# A nanobody against an ASCH domain protein from Ruminococcus bromii

The target was an ASCH domain-containing protein from Ruminococcus bromii, and the sequence used may be just one domain of it. The nanobody sat on a site formed by the end of a helix, a stretch of strands and neighbouring loops. Every structure here was computed, and the verdicts on binding describe how good a predicted interface looked, with no experiment behind them.

Target sequence: MNNILISIKPQWCNLILNGRKTLEIRKSKPNLTTPFRCYIYCSEKNAQNPHHILEIHNSDGKIIKANGKVIGEFICDYIKEYRTELYESDGEYYENIREVWQSEDDSSEEEYRIIVSNDNGNLNHNEILQKSCLSLDELKKYVGLGDSHFFSWHISDFKLYDKPISIEKAPQTWCYCAKIKGEQNESDKKRSQ

Starting nanobody (VHH): EVQLVESGGGQVETGGSLRLSCQASGSTFSDYPMAWFRQRPGKEREFVATIYLLGVTITYGSSVKGRFTISRDNAKSTVYLQMNSLKPEDTAVYYCYAWKSGSSSWGQGTQVTVSS

In silico complex, binder last:
């Protein structure tokens, strides 16, 4: 199995399909070399509001509810790694998020840069918050305080399916899967041999 | 509620091209996914293309894929349909359509006639 099936809540699915969200934040990553395909399962529960419904406009001109179905796919073309730091200095409490990567010159050495800080240096220019469509509070609540470890999965080449696909078993977070066949237009099926 | 007005219809020969425009007013255009539909003589209205808010997600009907291109200009509150390699079976009234939870709107339609 060399694909991922990932569960995403309706409000985040809407931001993906509208082109606003291009980073998905997860506490783990698959053991796969990028690029790899991700199928999006739109979960039936909304953490913010149980009334959030993902609606799409199908090829018949009807609005359909896509909750509880595989709505489309994207290519994850890169993953970035992050760590939170919690430390005390001179009686002050600090919390940072840093991006980490392996040094090009020495694979045993890590390099990093600070991308989010809760001192007064945290500005609205932070790419991870803008592209994930998370507030700082939402990100911190998800990843936790202290020495936490998380990843951003980059969303590229998103395709919305005309007919969302029903599946028997959805993952709680994500799982490996075989290729999922998308439904074709019935007229196209008739025209092909 | 958004109001939609199509323009750019007309008569064109087979193999020709035409560009339709749909001007939106009365609401925040950038919040609406937009679509084109058409109604061929004696047929039900059928889907042509959809474009979502930032133009990243686009879907085409199978009969027009590869020949038609949908686009949008949010600053001008306008959605476009570039129609190339036109065929007589593309003869129809073309409708602009916008939807948003709790609201949807159709334009009045613009006639496209493709002659042999």
């Amino acid at each position: 199995m060399n694909n991922i099936l990932i569960s995403i809540k309706p409000q985040w699915c809407n931001l993906i399909l509208n082109g606003r969200k291009t980073l998905e934040i997860r506490k783990s990553k698959p053991n796969l070399t990028t690029p790899f395909r991700c199928y999006i399962y739109c979960s039936e529960k909304n953490a913010q509001n149980p009334h959030h419904i993902l609606e799409i406009h199908n090829s018949d001109g009807k609005i359909i509810k896509a909750n509880g179905k595989v709505i489309g796919e994207f290519i994850c073309d890169y993953i970035k790694e992050y760590r939170t730091e919690l430390y005390e200095s001179d009686g002050e409490y600090y919390e940072n998020i840093r991006e980490v990567w392996q040094s090009e010159d020495d694979s045993s050495e890590e390099e990093y840069r600070i991308i989010v800080s809760n001192d007064n240096g945290n500005l609205n220019h932070n790419e991870i918050l803008q592209k994930s469509c998370l507030s700082l509070d939402e990100l911190k609540k998800y990843v936790g305080l202290g020495d936490s470890h998380f990843f951003s999965w980059h969303i590229s080449d998103f395709k919305l399916y005309d007919k969302p696909i029903s599946i028997e078993k959805a993952p709680q977070t994500w799982c490996y899967c075989a290729k999922i066949k998308g439904e074709q237009n019935e007229s196209d099926k008739k025209r092909s041999q | 509620e958004v109001q939609l007005v199509e323009s750019g219809g007309g008569q064109v020969e087979t193999g020709g091209s035409l560009r339709l425009s749909c001007q939106a007013s009365g609401s925040t255009f950038s919040d609406y996914p937009m679509a084109w539909f058409r109604q061929r003589p004696g047929k039900e209205r059928e889907f042509v293309a959809t474009i979502y808010l930032l133009g990243v997600t686009i879907t085409y009907g199978s009969s027009v894929k590869g020949r038609f291109t949908i686009s949008r200009d949010n600053a001008k509150s306008t959605v476009y349909l570039q129609m190339n390699s036109l065929k007589p079976e593309d003869t129809a009234v073309y409708y602009c359509y916008a939807w948003k939870s709790g609201s949807s709107s159709w334009g009045q339609g613009t006639q496209v006639t493709v002659s042999s």

Numbering runs sequentially along each chain, without an antibody scheme. At the start, CDR2 lay against target L17 to R20 and L160, while CDR3 and the framework met the region from target H57 to I63. Each mutant was compared with the parent sequence, meaning the best design up to that point.

## The CDR2 tip and CDR3

L53->G, in CDR2, gave a better predicted binder. Leucine had rested against target N18, whereas glycine hydrogen-bonded to it through the backbone, and binder S30 gained a hydrogen bond to target R20. Removing the side chain probably let the loop offer polar N18 a more suitable partner. This mutant became the parent sequence.

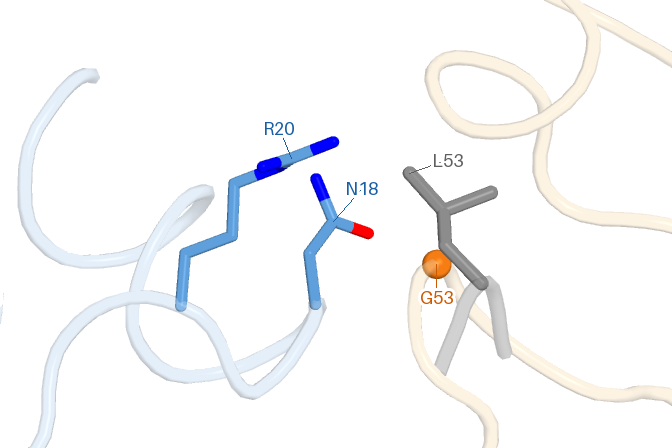
L53->G beside target N18 and R20, with the old side chain gray, the new one orange and target residues blue. Dashes in these pictures mark polar contacts in a single prediction; only those that persist from model to model count as bonds in the text.

With W99->R in CDR3, computed binding went up, and the mutation was carried forward. Tryptophan had leaned on target H57; arginine instead lay against target E55 and I63 and formed a salt bridge with E55. Its long stem and positive tip seem suited to a hydrophobic residue beside an acid. Binder D31 also gained a backbone hydrogen bond to target N18, and binder T50 settled against target H57.

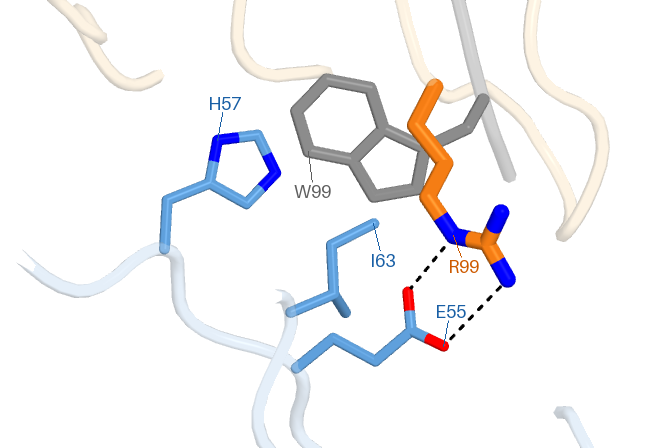
W99->R with target E55, H57 and I63.

S101->V, further along CDR3, left predicted affinity about the same. Serine had no lasting contact, while valine reached target P50 and H51. The added contact brought no evident benefit, so serine stayed.

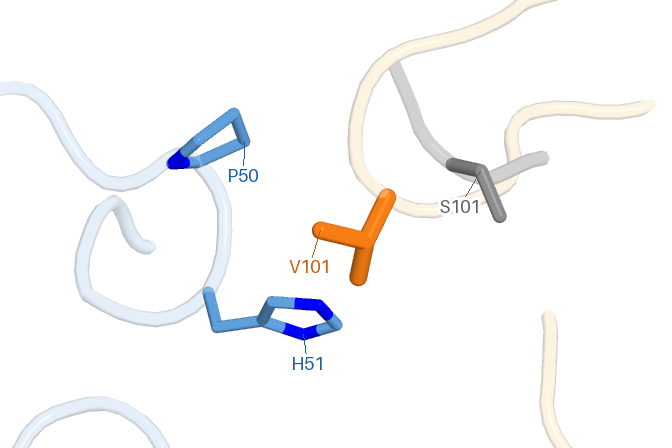
S101->V with target P50 and H51.

## Along CDR2 and across to CDR1

The CDR2 mutant T50->S ranked far worse. Threonine had both hydrogen-bonded to and packed against target H57, but serine only grazed it, and binder T57 lost its packing on target L17. Since serine retains a hydroxyl, the missing methyl group was the likely problem.

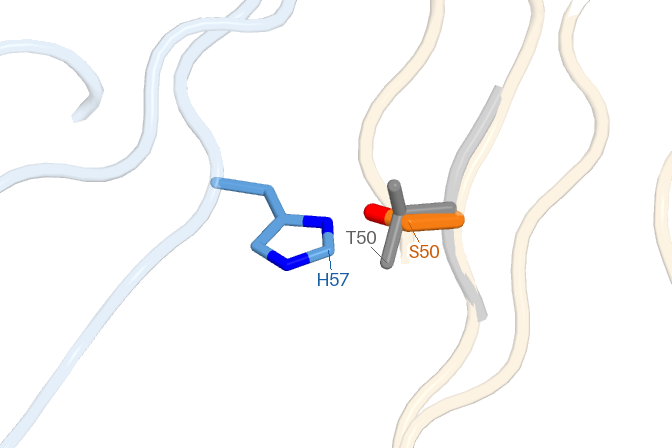
T50->S with target H57.

Predicted affinity was lower with V56->W. This CDR2 valine had only brushed target L17, N18 and G19. Tryptophan made firmer contact with G19, but neighbouring binder T57 no longer packed on L17. The large ring may have displaced a more useful contact.

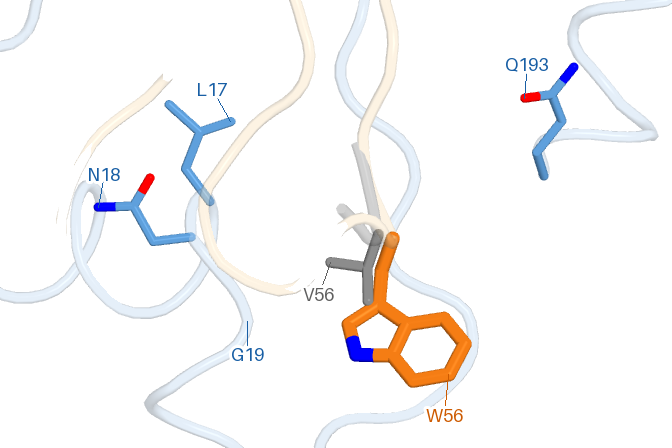
V56->W with target L17, N18, G19 and Q193.

In CDR1, S30->Y ranked about level with the parent sequence and was not kept. The hydrogen bond to target R20 gave way to a glancing contact with target N18, and binder L54 came off target G19. Apparently that serine hydrogen bond was dispensable.

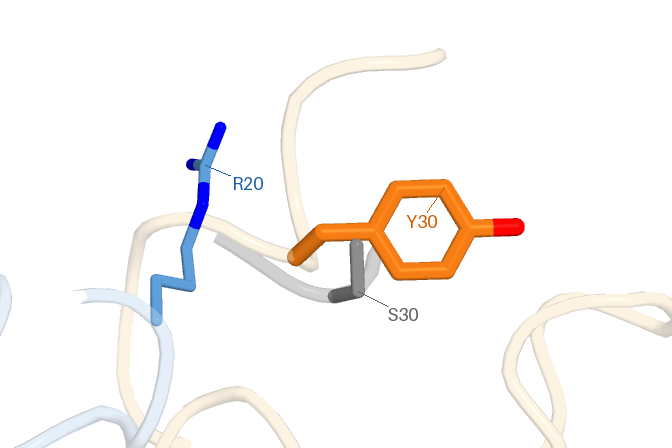
S30->Y with target R20.

Back in CDR2, T59->A made a poorer predicted binder. Threonine had sat against target S59, whereas alanine held no regular contact. Binder Y97 picked up target I63, but binder D31 lost its backbone hydrogen bond to target N18 and binder L54 left target G19. Alanine was probably too short to support this side of the interface.

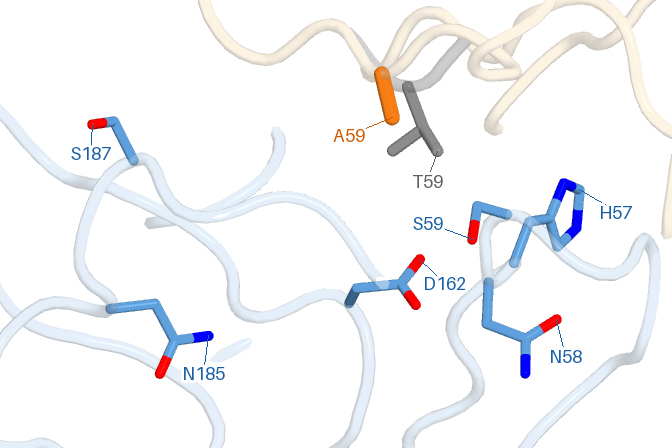
T59->A with nearby target residues, including H57, N58, S59 and D162.

T59->Y sent computed binding far down. Where threonine had met target S59, no new contacts could be read, because the mutant could not be placed reliably on the target. Taken with alanine, this suggests a space that fits threonine but cannot take a large ring.

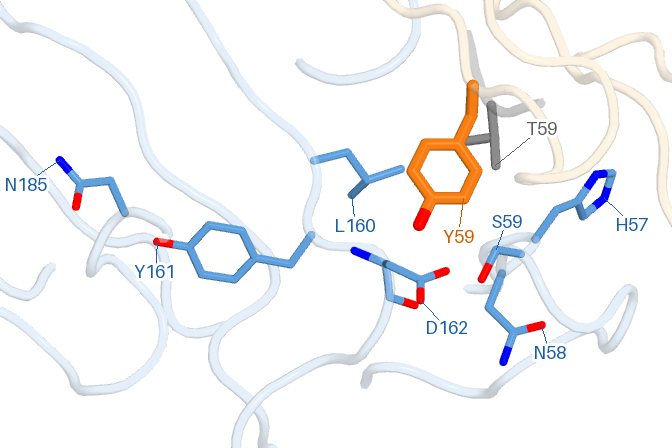
T59->Y with nearby target residues, including H57, N58, S59, L160 and D162.

Computed binding held steady with T57->V, also in CDR2. The similarly shaped valine gave up threonine's hydrogen bond to the backbone of target L17, kept the packing on target L17 and L160, and added target F158. Binder V56 also closed onto target G19. Extra nonpolar contact may have offset the lost bond, and the parent sequence kept threonine.

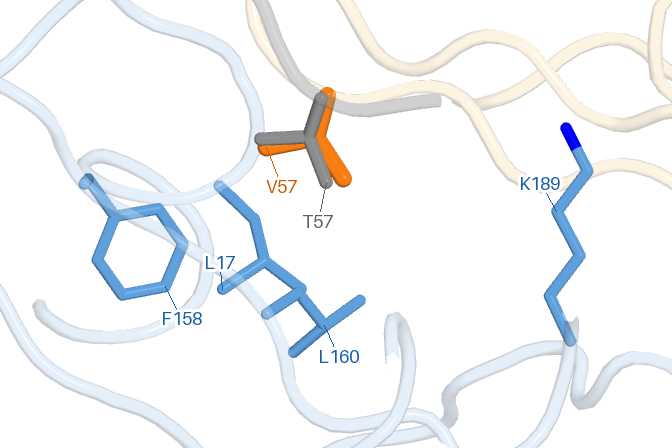
T57->V with target L17, F158, L160 and K189.

Y52->H, in the same loop, ranked worse. Tyrosine had spanned target L17 and L160 and hydrogen-bonded to the backbone of target H57; histidine retained only L17. Binder V56 gained target G19, but binder D31 lost its backbone bond to target N18, and binder T50 its packing on H57. The smaller ring probably lacked the reach to bridge the site.

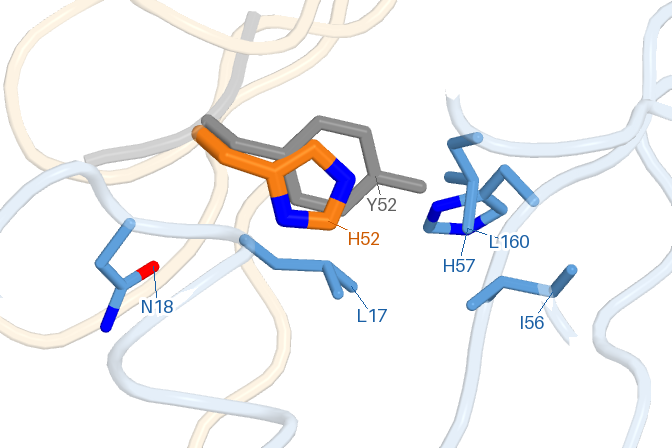
Y52->H with target L17, N18, I56, H57 and L160.

For I58->L in CDR2, predicted affinity was lower. Isoleucine had no consistent target contact, and leucine merely skimmed target N185, E186 and S187, while binder T59 gained a hydrogen bond to the backbone of target H57. These contacts do not explain the decline.

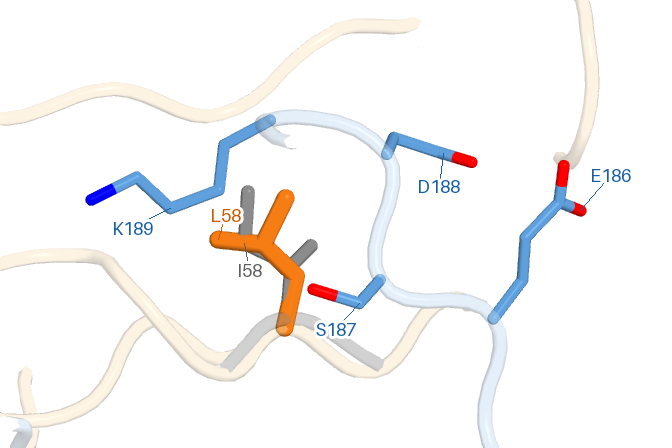
I58->L with target E186, S187, D188 and K189.

T50->I raised computed binding and became part of the parent sequence. Isoleucine still packed against target H57, although it could not make threonine's hydrogen bond. Together with the serine mutant, this suggests that nonpolar bulk against the histidine ring mattered more than a hydroxyl.

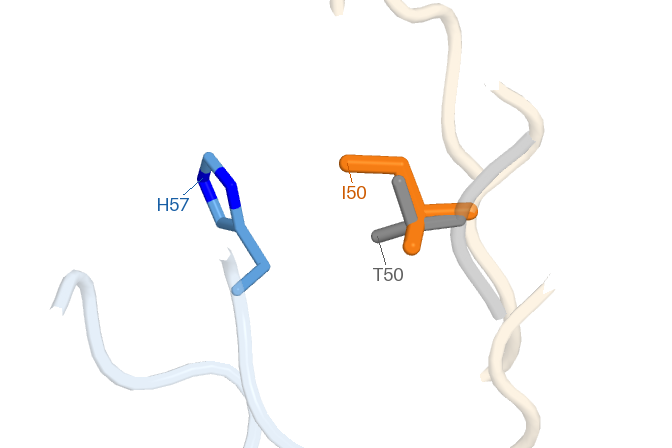
T50->I with target H57.

## CDR3 and the side chains around target H57

The CDR3 mutant S104->T ranked better and was adopted as the parent sequence. Neither serine nor threonine made a sustained contact with the target, so the contacts offer no reason for the gain.

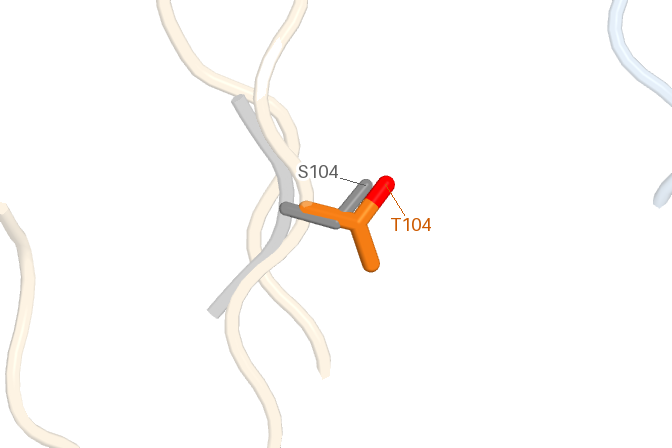
S104->T, with no target residue close enough to be drawn.

Y52->V, in CDR2, produced a much poorer predicted binder. Valine touched target L17 and N18 but lacked tyrosine's contact with target L160 and its bond to the target H57 backbone. Binder G53 also lost its backbone bond to N18, and binder T57 its packing on L17. As with histidine, a shorter side chain seemed unable to connect these parts of the site.

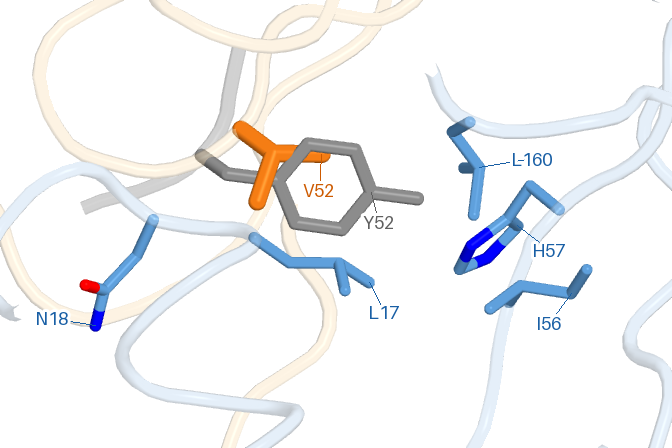
Y52->V with target L17, N18, I56, H57 and L160.

Computed binding went down with Y97->G in CDR3. Tyrosine had supplied both packing and a hydrogen bond to target H57, and glycine supplied neither. Binder T59 gained contact with target N58, while framework F47 lost target D60. Removing the ring probably left one side of H57 uncovered.

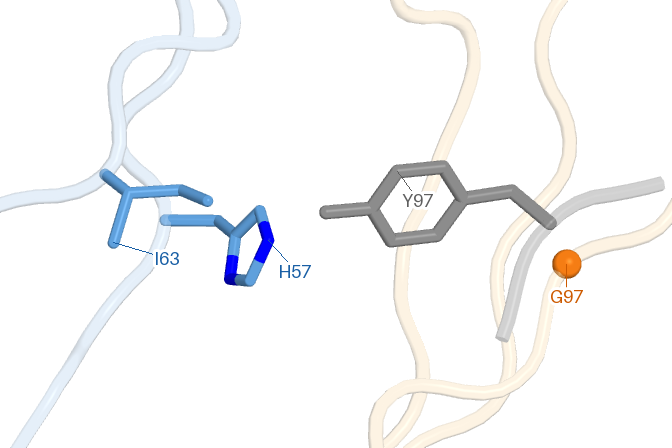
Y97->G with target H57 and I63.

Nearby, R99->Q made predicted affinity far lower. Arginine had formed the salt bridge with target E55 and lain against target H57 and I63; shorter, neutral glutamine scarcely reached H57. Binder F47 shifted from target S59 and D60 to H57, and binder Y52 lost target L160. New contacts, from binder T59 to target N58 and between the backbones of binder S62 and target S59, did not compensate. Both charge and length probably mattered.

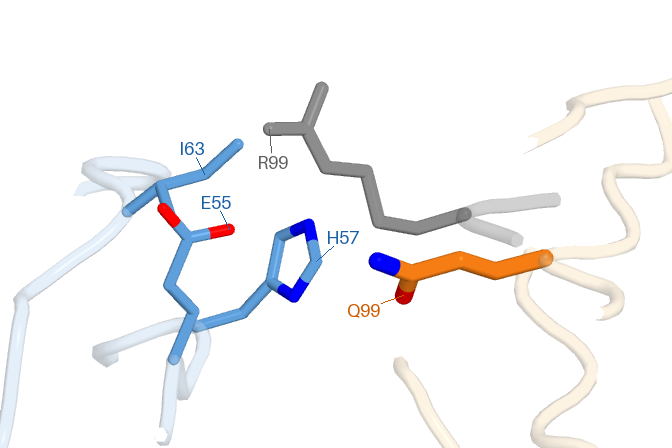
R99->Q with target E55, H57 and I63.

I50->D, in CDR2, ranked far worse. Isoleucine had packed against target H57, whereas the aspartate mutant yielded no dependable binding arrangement to inspect. Burying a charge where nonpolar bulk had been favored is a plausible cause.

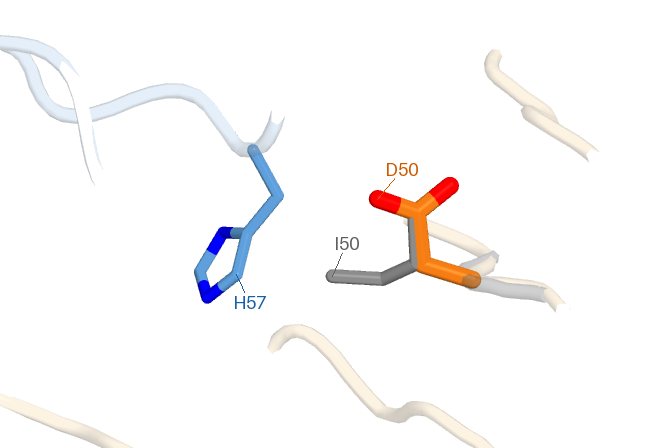
I50->D laid onto the earlier design's pose, with target H57.

## The whole interface

The best design combined L53->G, W99->R, T50->I and S104->T. It ranked far better than the starting nanobody, and its interface was predicted with confidence.

Final nanobody: EVQLVESGGGQVETGGSLRLSCQASGSTFSDYPMAWFRQRPGKEREFVAIIYGLGVTITYGSSVKGRFTISRDNAKSTVYLQMNSLKPEDTAVYYCYARKSGSTSWGQGTQVTVSS

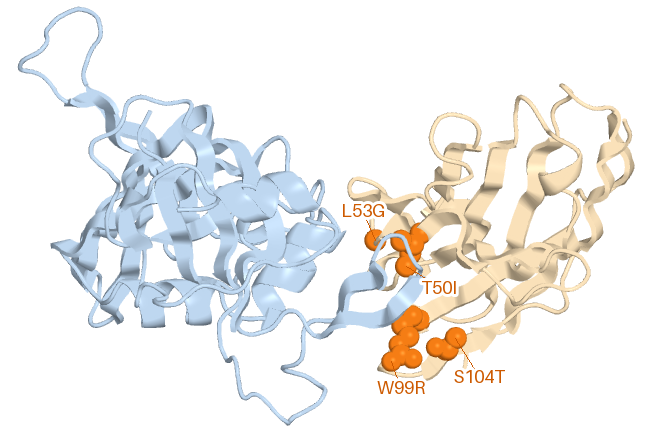
The final complex, with the target pale blue, the binder pale orange and side chains that differ from the start shown as orange spheres.

The predictions favored surrounding target H57 with a nonpolar side chain at binder position 50, tyrosine at 97, and tyrosine at 52, which also bridged to target L17 and L160. Target E55 and I63 were best served by the length and positive charge of binder R99. At the helix end, the models preferred glycine at binder 53, its backbone bonded to target N18. Binder 57 accepted threonine or valine against target L17, and binder 59 did best with threonine against target S59.

On the binder, the predictions argued against serine or aspartate at 50, shorter side chains at 52 or 97, glutamine at 99, large rings at 56 or 59, and alanine at 59. They also preferred isoleucine at 58 and threonine at 104, for reasons the contacts did not reveal.